Substitutions in an antibody Fv against a DUF7662 domain-containing protein

The target is a DUF7662 domain-containing protein from Alphaproteobacteria.

Target sequence: MGKYDPLGGYLRRLKTDSVDLGFAEIERILGAMLPKSAQRPQWWANQIDPQGRHVQTRAWREAGYDAFPEAGAERVRFVRRQV

Starting Fv, with VH and VL each numbered sequentially: VH: EVQLVESGGGLVQPGGSLRLSCAASGFTFSKPPMNWVRQAPGKGLEWVGEIFLDGGEETTHYAESVKGRFTISRDDSKNSLYLQMNSLKTEDTAVYYCARSFKFWDGGKWLNSGFDPWGQGTTVTVSS VL: DIVMTQTPLSLSVTPGQPASISCKSSQSLLSPKGLTLLNWVLQKPGQSPQRLIYEVSKRDSGVPDRFSGSGSGTDFTLKISRVEAEDVGVYYCMQGYTLPTFGQGTKLEIK

Modelled complex:
Amino acid sequence: MGKYDPLGGYLRRLKTDSVDLGFAEIERILGAMLPKSAQRPQWWANQIDPQGRHVQTRAWREAGYDAFPEAGAERVRFVRRQV
Amino acid sequence: EVQLVESGGGLVQPGGSLRLSCAASGFTFSKPPMNWVRQAPGKGLEWVGEIFLDGGEETTHYAESVKGRFTISRDDSKNSLYLQMNSLKTEDTAVYYCARSFKFWDGGKWLNSGFDPWGQGTTVTVSS
Amino acid sequence: DIVMTQTPLSLSVTPGQPASISCKSSQSLLSPKGLTLLNWVLQKPGQSPQRLIYEVSKRDSGVPDRFSGSGSGTDFTLKISRVEAEDVGVYYCMQGYTLPTFGQGTKLEIK
């Protein structure tokens, strides 16, 4: 059971194309604190690492979303990927 | 509800300096990206510069026309944004607006999703 | 810098008639992840600018539904289905893909 799996579950249940989530809300969904590195926009990268790094990316990517962190807001916009 | 109010405009000679202020109310100022945009008399809008947090690091960018002469800063304890203008030229004559922007990281760069709100403007006249 | 070109630069419209403003960018405004950073701004006479439409077609809060934005890539359009007296002002397109740049403005007048 991955630390970030609850976020993936949350996103899969959504019916909307886009949602904005604050870090505090994400932490409630996870039941755990985000790491300090989540303050960096690169932590929210949307490319799955072949080496298995950045395990958090799988949570939203496999749920069908891309993450777009907002500057200075401790908030992330998740947008459903278009095919 | 959310307001931005500029002040500090006035008449100044070419080569002079002026410091503009922007007071914010109705929201937390300390984190959102902030901008200066100007409008010369009878002309269109021209972006001047921005200040924002890039991964927790305070970052500024400037239009080429003002780079090296203008400096943007902010004081989060006073909910204020500043524009220090040095080596002023007659083409710097304009109404100066402060504006909040929304910036999103798309994995490779910061994207700007527009300005909202805008202040009411303060007039700077550079004339001999 | 991305050059934004608006046409027409001036527009005179009988009340109740439609209006259309074109904005062309010198390069695509589409981000790698599919966001298009094109905005429309209105400056009414004697007022500061106000955002009307962001991300091509999303209306800001309080903007009437007679305003609509469309377009992609380099070609964008603002339409007003029925012009009213309160719509008078100068309309600017603006890109946020790089350092922001504005179109020259389109002055909308009644008549």
């Amino acid at each position: 059971m991955g630390k970030y799996d609850p976020l993936g579950g949350y996103l899969r249940r959504l019916k909307t194309d886009s949602v904005d989530l604050g870090f505090a809300e994400i932490e409630r969904i996870l039941g755990a604190m985000l790491p300090k590195s989540a303050q960096r926009p690169q932590w929210w990268a949307n490319q799955i690492d072949p080496q298995g790094r950045h395990v958090q990316t799988r949570a939203w990517r496999e749920a069908g979303y891309d993450a777009f962190p907002e500057a200075g807001a401790e908030r992330v916009r998740f947008v459903r990927r278009q095919v | 509800e959310v307001q931005l109010v500029e002040s500090g405009g006035g008449l100044v000679q070419p080569g002079g300096s002026l410091r503009l202020s922007c007071a914010a109310s109705g929201f937390t100022f300390s984190k959102p990206p902030m901008n200066w945009v100007r409008q010369a008399p009878g002309k269109g809008l021209e972006w001047v510069g921005e200040i924002f947090l890039d991964g927790g690091e305070e970052t500024t960018h400037y239009a080429e026309s003002v780079k090296g002469r203008f400096t943007i800063s902010r004081d989060d304890s006073k909910n204020s944004l500043y524009l220090q203008m040095n080596s002023l030229k007659t083409e710097d004559t304009a109404v100066y607006y402060c504006a909040r922007s929304f910036k999103f990281w798309d994995g490779g760069k910061w994207l700007n999703s527009g300005f909202d709100p805008w202040g009411q403007g303060t007039t700077v006249t550079v004339s001999s | 810098d991305i050059v934004m070109t608006q046409t027409p630069l001036s527009l005179s419209v009988t009340p109740g008639q439609p209006a259309s403003i074109s904005c062309k960018s010198s390069q695509s405004l589409l981000s790698p992840k599919g966001l298009t950073l094109l905005n429309w701004v209105l400056q009414k006479p004697g007022q500061s600018p106000q955002r009307l439409i962001y991300e091509v077609s999303k209306r800001d809060s309080g903007v009437p539904d007679r305003f609509s934005g469309s377009g992609s890539g380099t070609d964008f359009t603002l339409k007003i289905s029925r012009v009213e007296a309160e719509d008078v002002g100068v309309y600017y397109c603006m890109q946020g893909y790089t350092l922001p740049t504005f179109g020259q403005g389109t002055k909308l007048e009644i008549k």

All structures and binding outcomes here are computed predictions, and none comes from an experiment.

Mutant 1. The binder is changed by VH Phe102 to Arg, in CDR-H3, and what follows for predicted binding is a large enhancement. Phe102 only grazes target Glu70, whereas Arg102 lies against it and forms salt bridges with both Glu70 and target Asp20. VH Trp110 also gains contact with Glu70. Target Arg75 and Arg77 are close to the new positive charge, but pairing with the acidic side chains apparently outweighs any repulsion. This mutant becomes the working design.

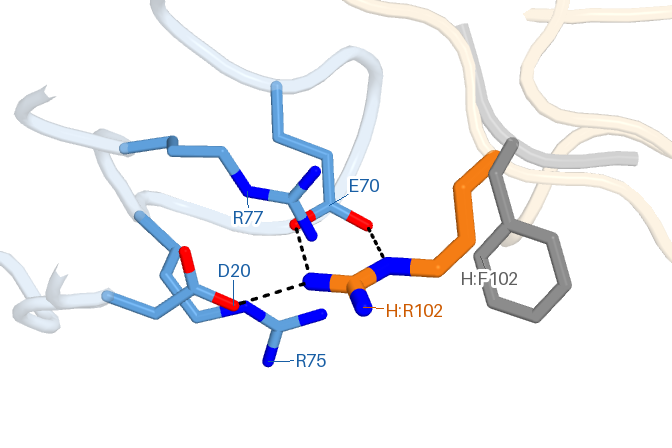
VH Phe102 to Arg, with the old side chain in gray, the new one in orange, and target Asp20, Glu70, Arg75 and Arg77 in blue. Throughout, dashed lines are the polar contacts of just the one model drawn; the text counts only contacts that most of the models share.

Mutant 2. For the mutant carrying VH Phe104 to His and VH Asp106 to Leu, predicted affinity is much lower than that of the working design. Both CDR-H3 positions keep their partners: His104 meets target Phe68, Glu70 and Arg77, and Leu106 meets Phe68. The contacts therefore do not explain the loss. A smaller, more polar ring may cover this surface less well than Phe, but the effect of losing Asp106 cannot be separated out. Neither substitution is kept.

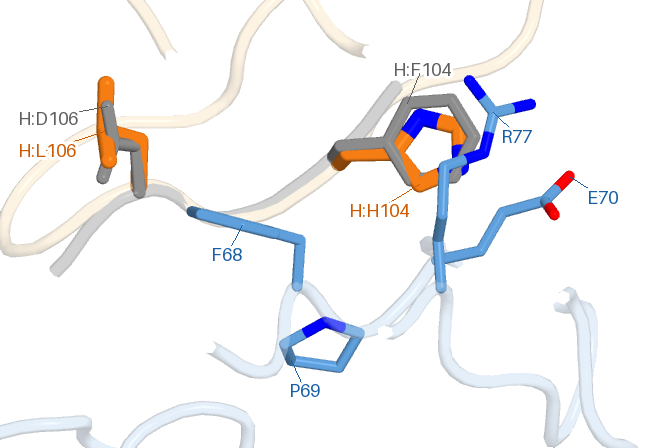
VH Phe104 to His and VH Asp106 to Leu, beside target Phe68, Pro69, Glu70 and Arg77.

Mutant 3. With VH Trp110 to Tyr and VL Leu35 to Glu, the modelled complex seems far more loosely bound. In the working design, Trp110 of CDR-H3 rests against target Pro41, Glu70 and Ala71, and Leu35 of CDR-L1 against target Phe68. The mutant cannot be placed reliably on the target, so its contacts are unknown. Shrinking the ring and bringing a carboxylate up to a nonpolar side chain are both plausible costs. The working design stands.

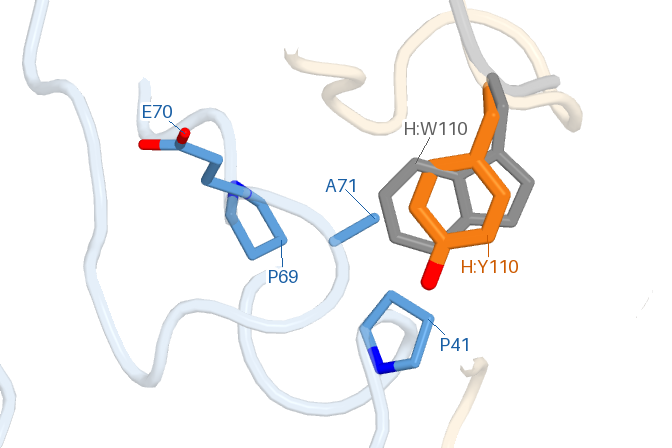
VH Trp110 to Tyr, laid onto the earlier design's pose, with target Pro41, Pro69, Glu70 and Ala71.

Mutant 4. The binder is changed by VH Pro33 to Gln and VH Phe104 to Trp, and the predicted result is a severe impairment of binding. Beforehand, Pro33 in CDR-H1 just brushes target Ala71, while Phe104 sits against target Phe68, Glu70 and Arg77. Afterwards, no dependable binding arrangement emerges. The indole may be too bulky for this site, or the proline may be needed to shape its loop. Both substitutions are dropped.

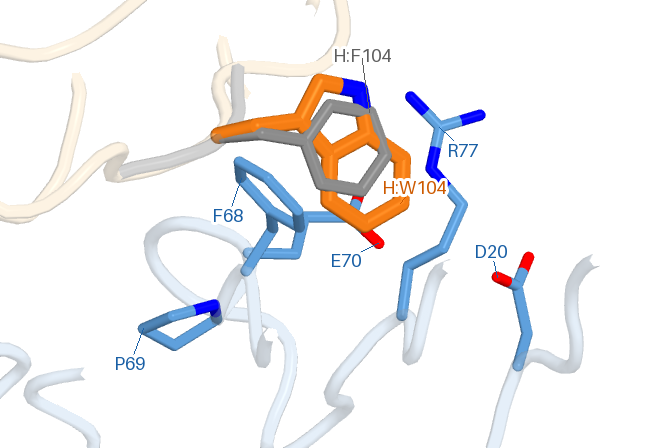
VH Phe104 to Trp, with target Asp20, Phe68, Pro69, Glu70 and Arg77.

Mutant 5. The computed affinity of the mutant with VH Leu53 to Tyr and VH Gly107 to Asn is higher than that of the working design. Position 53 in CDR-H2 makes only glancing contact with target Ala71 and Gly72, as either Leu or Tyr. Position 107 in CDR-H3 has no consistent target partner before or after. The contacts leave the gain unexplained, although replacing a glycine could make the loop less flexible. Both substitutions enter the working design.

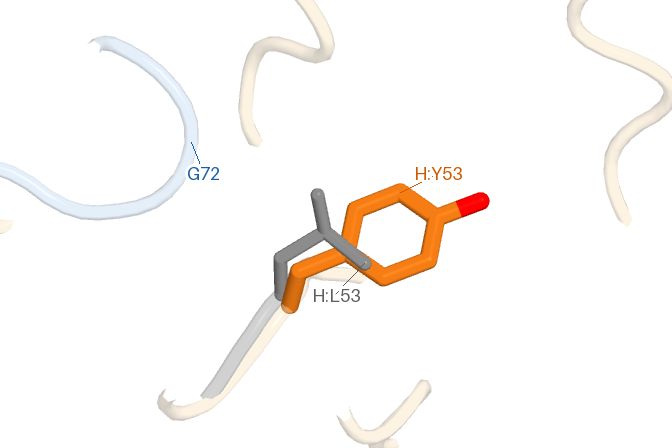
VH Leu53 to Tyr, near target Gly72.

Mutant 6. With VH Tyr53 to Met and VH Phe104 to Tyr, the complex is predicted to be more loosely bound. Met53 skims target Ala71 and Gly72 as Tyr did, and Tyr104 retains the contacts with target Phe68, Glu70 and Arg77. VH Arg102 is no longer close to target Arg77, yet easing this like-charge encounter brings no net benefit. The added hydroxyl at 104 may be awkward to accommodate, though the substitution at 53 could also contribute. Neither is carried forward.

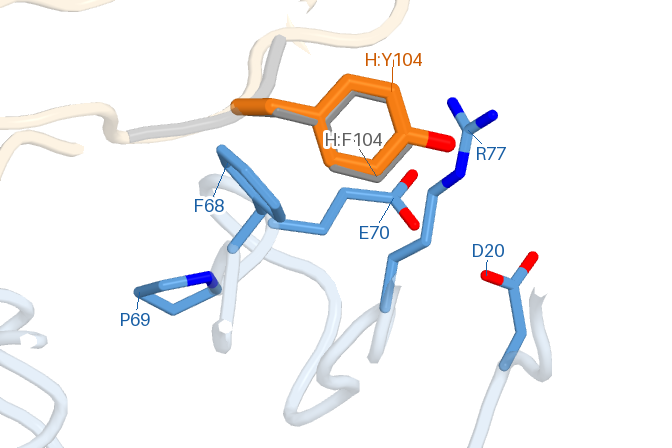
VH Phe104 to Tyr, with target Asp20, Phe68, Pro69, Glu70 and Arg77.

Mutant 7. The binder is changed by VH Trp105 to Leu and VL Lys58 to Asn, and what follows is an enhancement of predicted binding. Leu105 in CDR-H3 gives up the contact Trp made with target Gln42, but stays against target Pro41 and Pro69 and keeps the main-chain hydrogen bond to Pro69. In CDR-L2, Lys58 held a positive charge near target Arg77, while neutral Asn58 has no persistent contact. VH Arg102 loses its packing with target Glu70 but retains the salt bridge. Relief of repulsion is a reasonable explanation, although neither substitution is tested alone. Both join the working design.

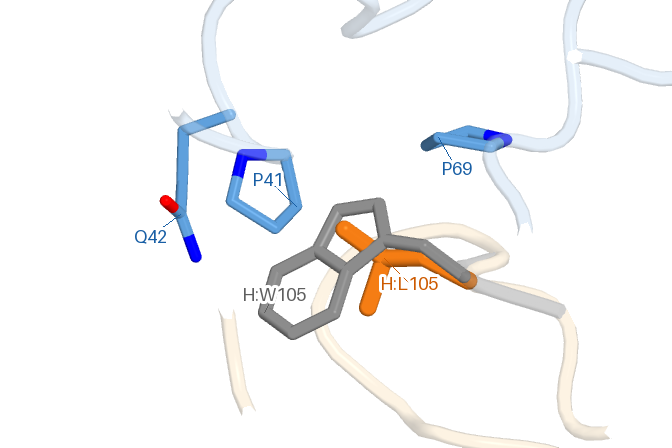
VH Trp105 to Leu, with target Pro41, Gln42 and Pro69.

Mutant 8. For VH Tyr53 to Arg combined with VH Phe104 to Met, modelled affinity is far below that of the working design. Arg53 keeps a faint contact with target Ala71 and loses the one with Gly72. Met104 still reaches target Phe68, Glu70 and Arg77. Around Glu70, VH Arg102 regains its packing and VH Trp110 loses contact. A flexible chain may be a poor replacement for the flat ring at 104, though the new charge at 53 may matter too. The working design is unchanged.

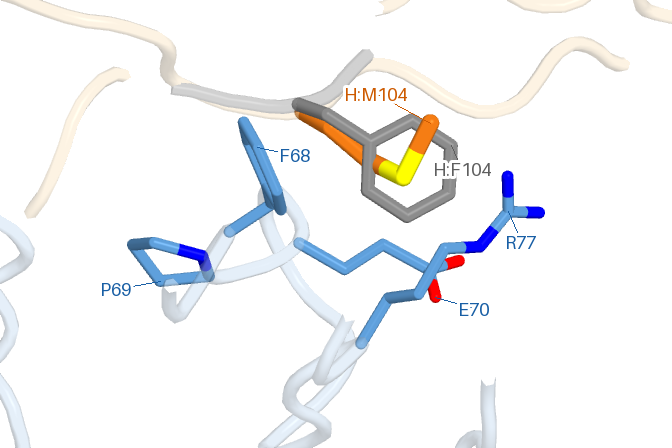
VH Phe104 to Met, with target Phe68, Pro69, Glu70 and Arg77.

Mutant 9. With VH Ser30 to Leu and VH Asp106 to Met, the modelled complex seems about as tightly bound as before. Ser30 in CDR-H1 lightly touches target Gly72, whereas Leu30 leans on target Glu74. Met106 meets target Phe68 as Asp did. VH Arg102 gains packing with target Glu70, VL Leu35 reaches target Arg77, and VL Lys33 is no longer near target Arg61. These changes look helpful but yield no net gain, so added contact alone is a poor guide. The substitutions are not kept.

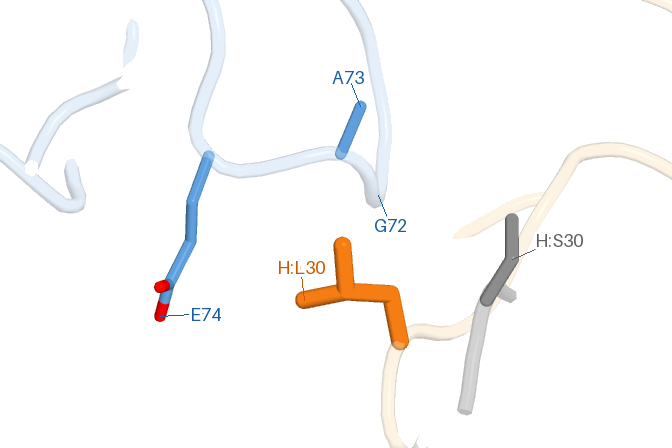
VH Ser30 to Leu, with target Gly72, Ala73 and Glu74.

Mutant 10. The binder is changed by VL Lys33 to His and VL Glu55 to Tyr, and predicted binding is greatly impaired. His33 in CDR-L1 keeps the contacts with target Asp66 and Phe68 and removes the like charge near target Arg61. In CDR-L2, Tyr55 offers target Arg77 a hydrogen bond where Glu55 made a salt bridge. VH Trp110 also loses touch with target Glu70. The missing charge pair seems the likeliest cost, and both substitutions are set aside.

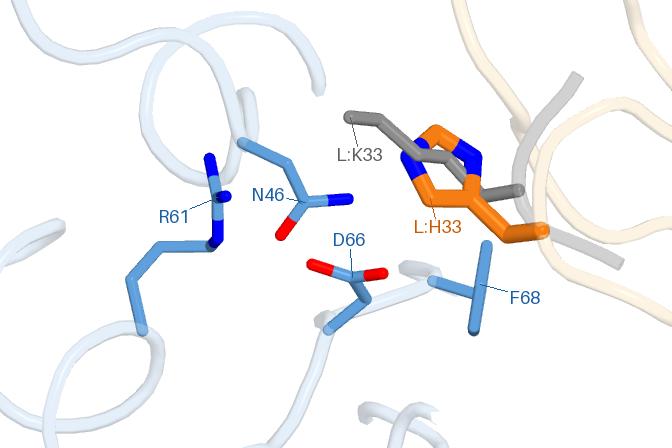
VL Lys33 to His, with target Asn46, Arg61, Asp66 and Phe68.

Mutant 11. The VL Glu55 to Gln mutant has a much lower predicted affinity than the working design. Gln is nearly the same size as Glu and still hydrogen bonds to target Arg77, but it cannot form the salt bridge. Renewed packing of VH Arg102 against target Glu70 does not make up the difference. Because this substitution is made alone and changes shape so little, it points to the negative charge as what matters here. Glu55 stays.

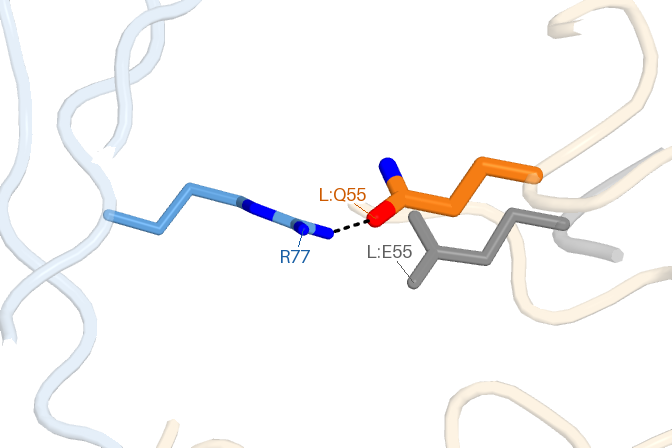
VL Glu55 to Gln, beside target Arg77.

Mutant 12. With VH Asn107 to His and VL Leu35 to Phe, the computed complex seems much more loosely bound. In the current working design, Asn107 hydrogen bonds to target Gln47, and His107 has no lasting contact to replace that bond. Phe35 extends beyond target Phe68 to Arg77 and Val79, and VL Lys33 gains a salt bridge with target Asp66. However, VH Phe104 loses contact with Phe68, and VH Trp110 with target Glu70. The larger VL residue may crowd CDR-H3, or the lost hydrogen bond may be responsible. Neither substitution is retained.

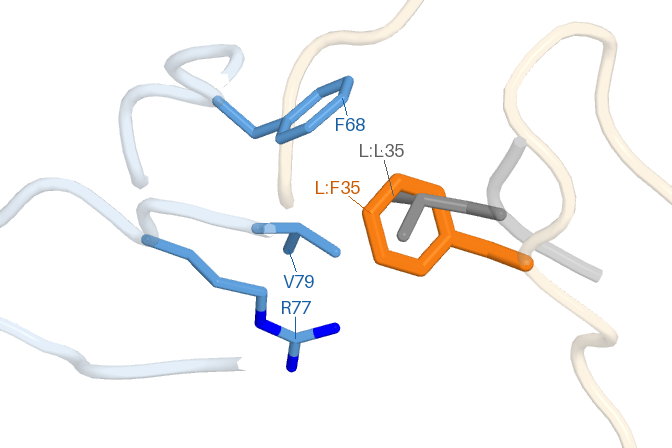
VL Leu35 to Phe, with target Phe68, Arg77 and Val79.

Mutant 13. The binder is changed by VH Phe104 to His and VH Trp110 to Met, and a large impairment of predicted binding follows. In the working design, Phe104 covers target Phe68, Glu70 and Arg77, and Trp110 covers target Pro41, Glu70 and Ala71. The mutant's position on the target is too uncertain for contacts to be read. Reducing both side chains at once probably removes too much nonpolar surface from CDR-H3. The working design remains as it is.

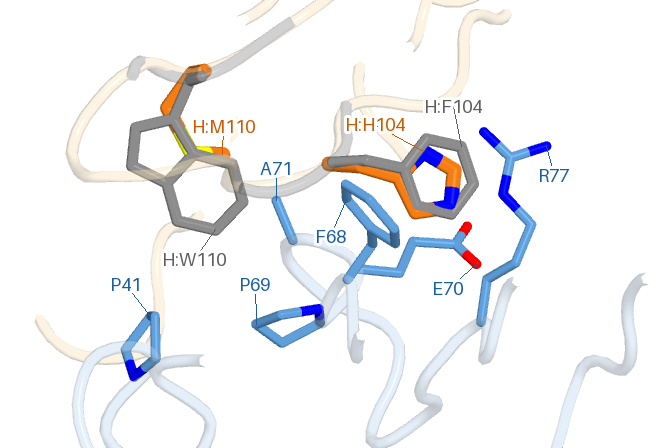
VH Phe104 to His and VH Trp110 to Met, with target Pro41, Phe68, Pro69, Glu70, Ala71 and Arg77.

Mutant 14. Compared with the working design, the VH Trp110 to Leu mutant has far lower computed affinity. Leu110 no longer reaches target Pro41 or Glu70 and only brushes Ala71, while VH Arg102 regains packing with Glu70. This single substitution suggests that hydrophobic character is not enough at 110, and that the breadth of the indole is needed to span these residues. That reading also fits the losses in mutants containing Tyr110 or Met110. Trp110 is kept.

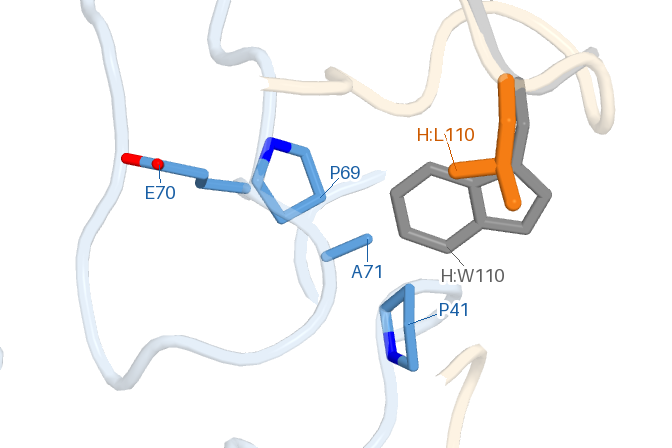
VH Trp110 to Leu, with target Pro41, Pro69, Glu70 and Ala71.

Mutant 15. With VH Leu105 to Phe and VL Glu55 to Trp, the complex is predicted to be far more loosely bound. Phe105 preserves the contacts with target Pro41 and Pro69, including the backbone hydrogen bond, and adds Gln42. Trp55 lies against target Arg77 without a salt bridge, and VL Lys33 picks up target Asn46. Since position 105 has already accommodated both Trp and Leu, the lost charge at 55 is the more likely cause. Both substitutions are discarded.

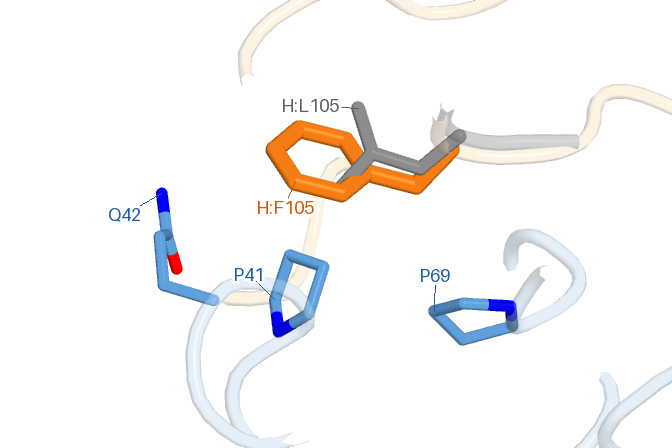
VH Leu105 to Phe, with target Pro41, Gln42 and Pro69.

Mutant 16. The binder is changed by VH Tyr53 to Ser, with essentially no net effect on predicted binding. Ser53 makes the same marginal contact with target Ala71 and Gly72, and VH Trp110 loses its contact with target Glu70 at no evident cost. The Tyr ring thus appears to add little, hinting that the gain in mutant 5 comes from VH Asn107 or from removing Leu53. The working design keeps Tyr53.

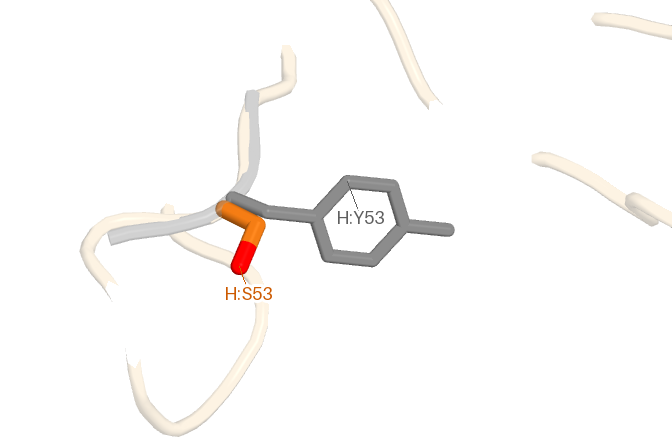
VH Tyr53 to Ser, with no target residue close enough to be drawn.

Mutant 17. For the mutant with VH Lys31 to Asp and VH Phe104 to Met, expected affinity is much lower than for the working design. Lys31 in CDR-H1 scarcely reaches target Gly72, while Phe104 is seated against target Phe68, Glu70 and Arg77. No trustworthy placement is found for the mutant. The charge reversal may contribute, but the loss matches those of the other mutants that replace Phe104. Neither substitution is adopted.

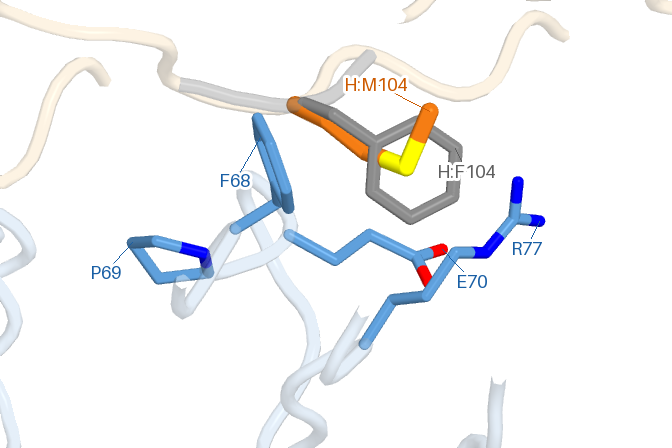
VH Phe104 to Met, shown with target Phe68, Pro69, Glu70 and Arg77.

Mutant 18. With VL Lys33 to Tyr and VL Glu55 to Trp, the modelled complex seems much more loosely bound. Tyr33 keeps target Asp66 and Phe68, adds Asn46, and removes the like charge near Arg61. Trp55 again rests on target Arg77 without balancing its charge. Whatever Tyr33 offers, it apparently cannot compensate for the missing salt bridge. The working design is left unchanged.

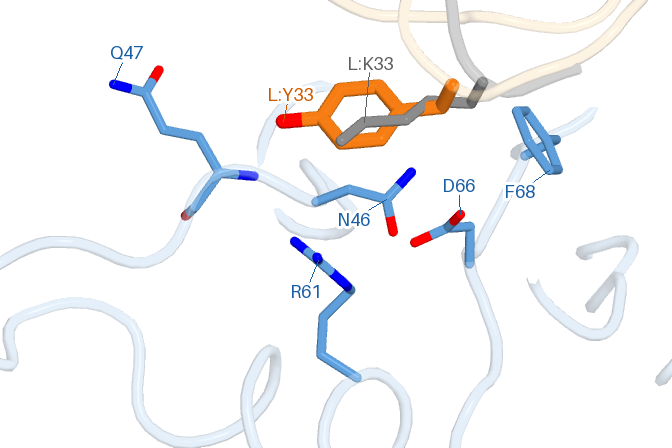
VL Lys33 to Tyr, with target Asn46, Gln47, Arg61, Asp66 and Phe68.

The best design overall is mutant 7, which carries VH Leu53 to Tyr, VH Phe102 to Arg, VH Trp105 to Leu, VH Gly107 to Asn and VL Lys58 to Asn. Its predicted binding is far better than that of the starting Fv, and its interface is modelled with confidence.

Final sequence: VH: EVQLVESGGGLVQPGGSLRLSCAASGFTFSKPPMNWVRQAPGKGLEWVGEIFYDGGEETTHYAESVKGRFTISRDDSKNSLYLQMNSLKTEDTAVYYCARSRKFLDNGKWLNSGFDPWGQGTTVTVSS VL: DIVMTQTPLSLSVTPGQPASISCKSSQSLLSPKGLTLLNWVLQKPGQSPQRLIYEVSNRDSGVPDRFSGSGSGTDFTLKISRVEAEDVGVYYCMQGYTLPTFGQGTKLEIK

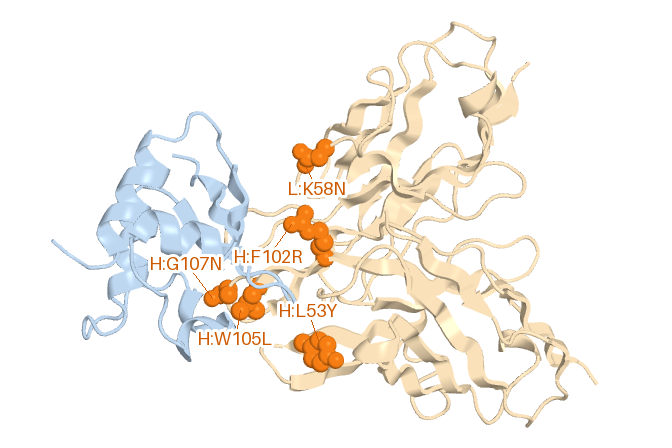
The whole final complex, with the target in pale blue, the binder in pale orange, and the side chains that differ from the start as orange spheres.

Against this target, the predictions favor a CDR-H3 that lies along target Phe68 to Ala71, with backbone hydrogen bonds from VH Lys103 to Ala71 and from VH Leu105 to Pro69. Single substitutions give the clearest support to Arg at VH 102, pairing with target Asp20 and Glu70, to Glu at VL 55, pairing with target Arg77, and to the broad ring of Trp at VH 110, spanning target Pro41 and Ala71. Phe also appears preferred at VH 104, against target Phe68, Glu70 and Arg77. Mutants with His, Met, Trp or Tyr there all fare worse, although each carries a second substitution.

More tentatively, the predictions favor a hydrophobic residue such as Leu at VH 105, Asn at VH 107 near target Gln47, Leu at VL 35 beside target Phe68, and a neutral residue at VL 58. VH 30, 53 and 106 seem to allow some variation. The changes to avoid are removing the charge at VL 55, shrinking VH Trp110 and replacing VH Phe104. Extra contacts at the edge of the site are not expected to make up for losing these central interactions.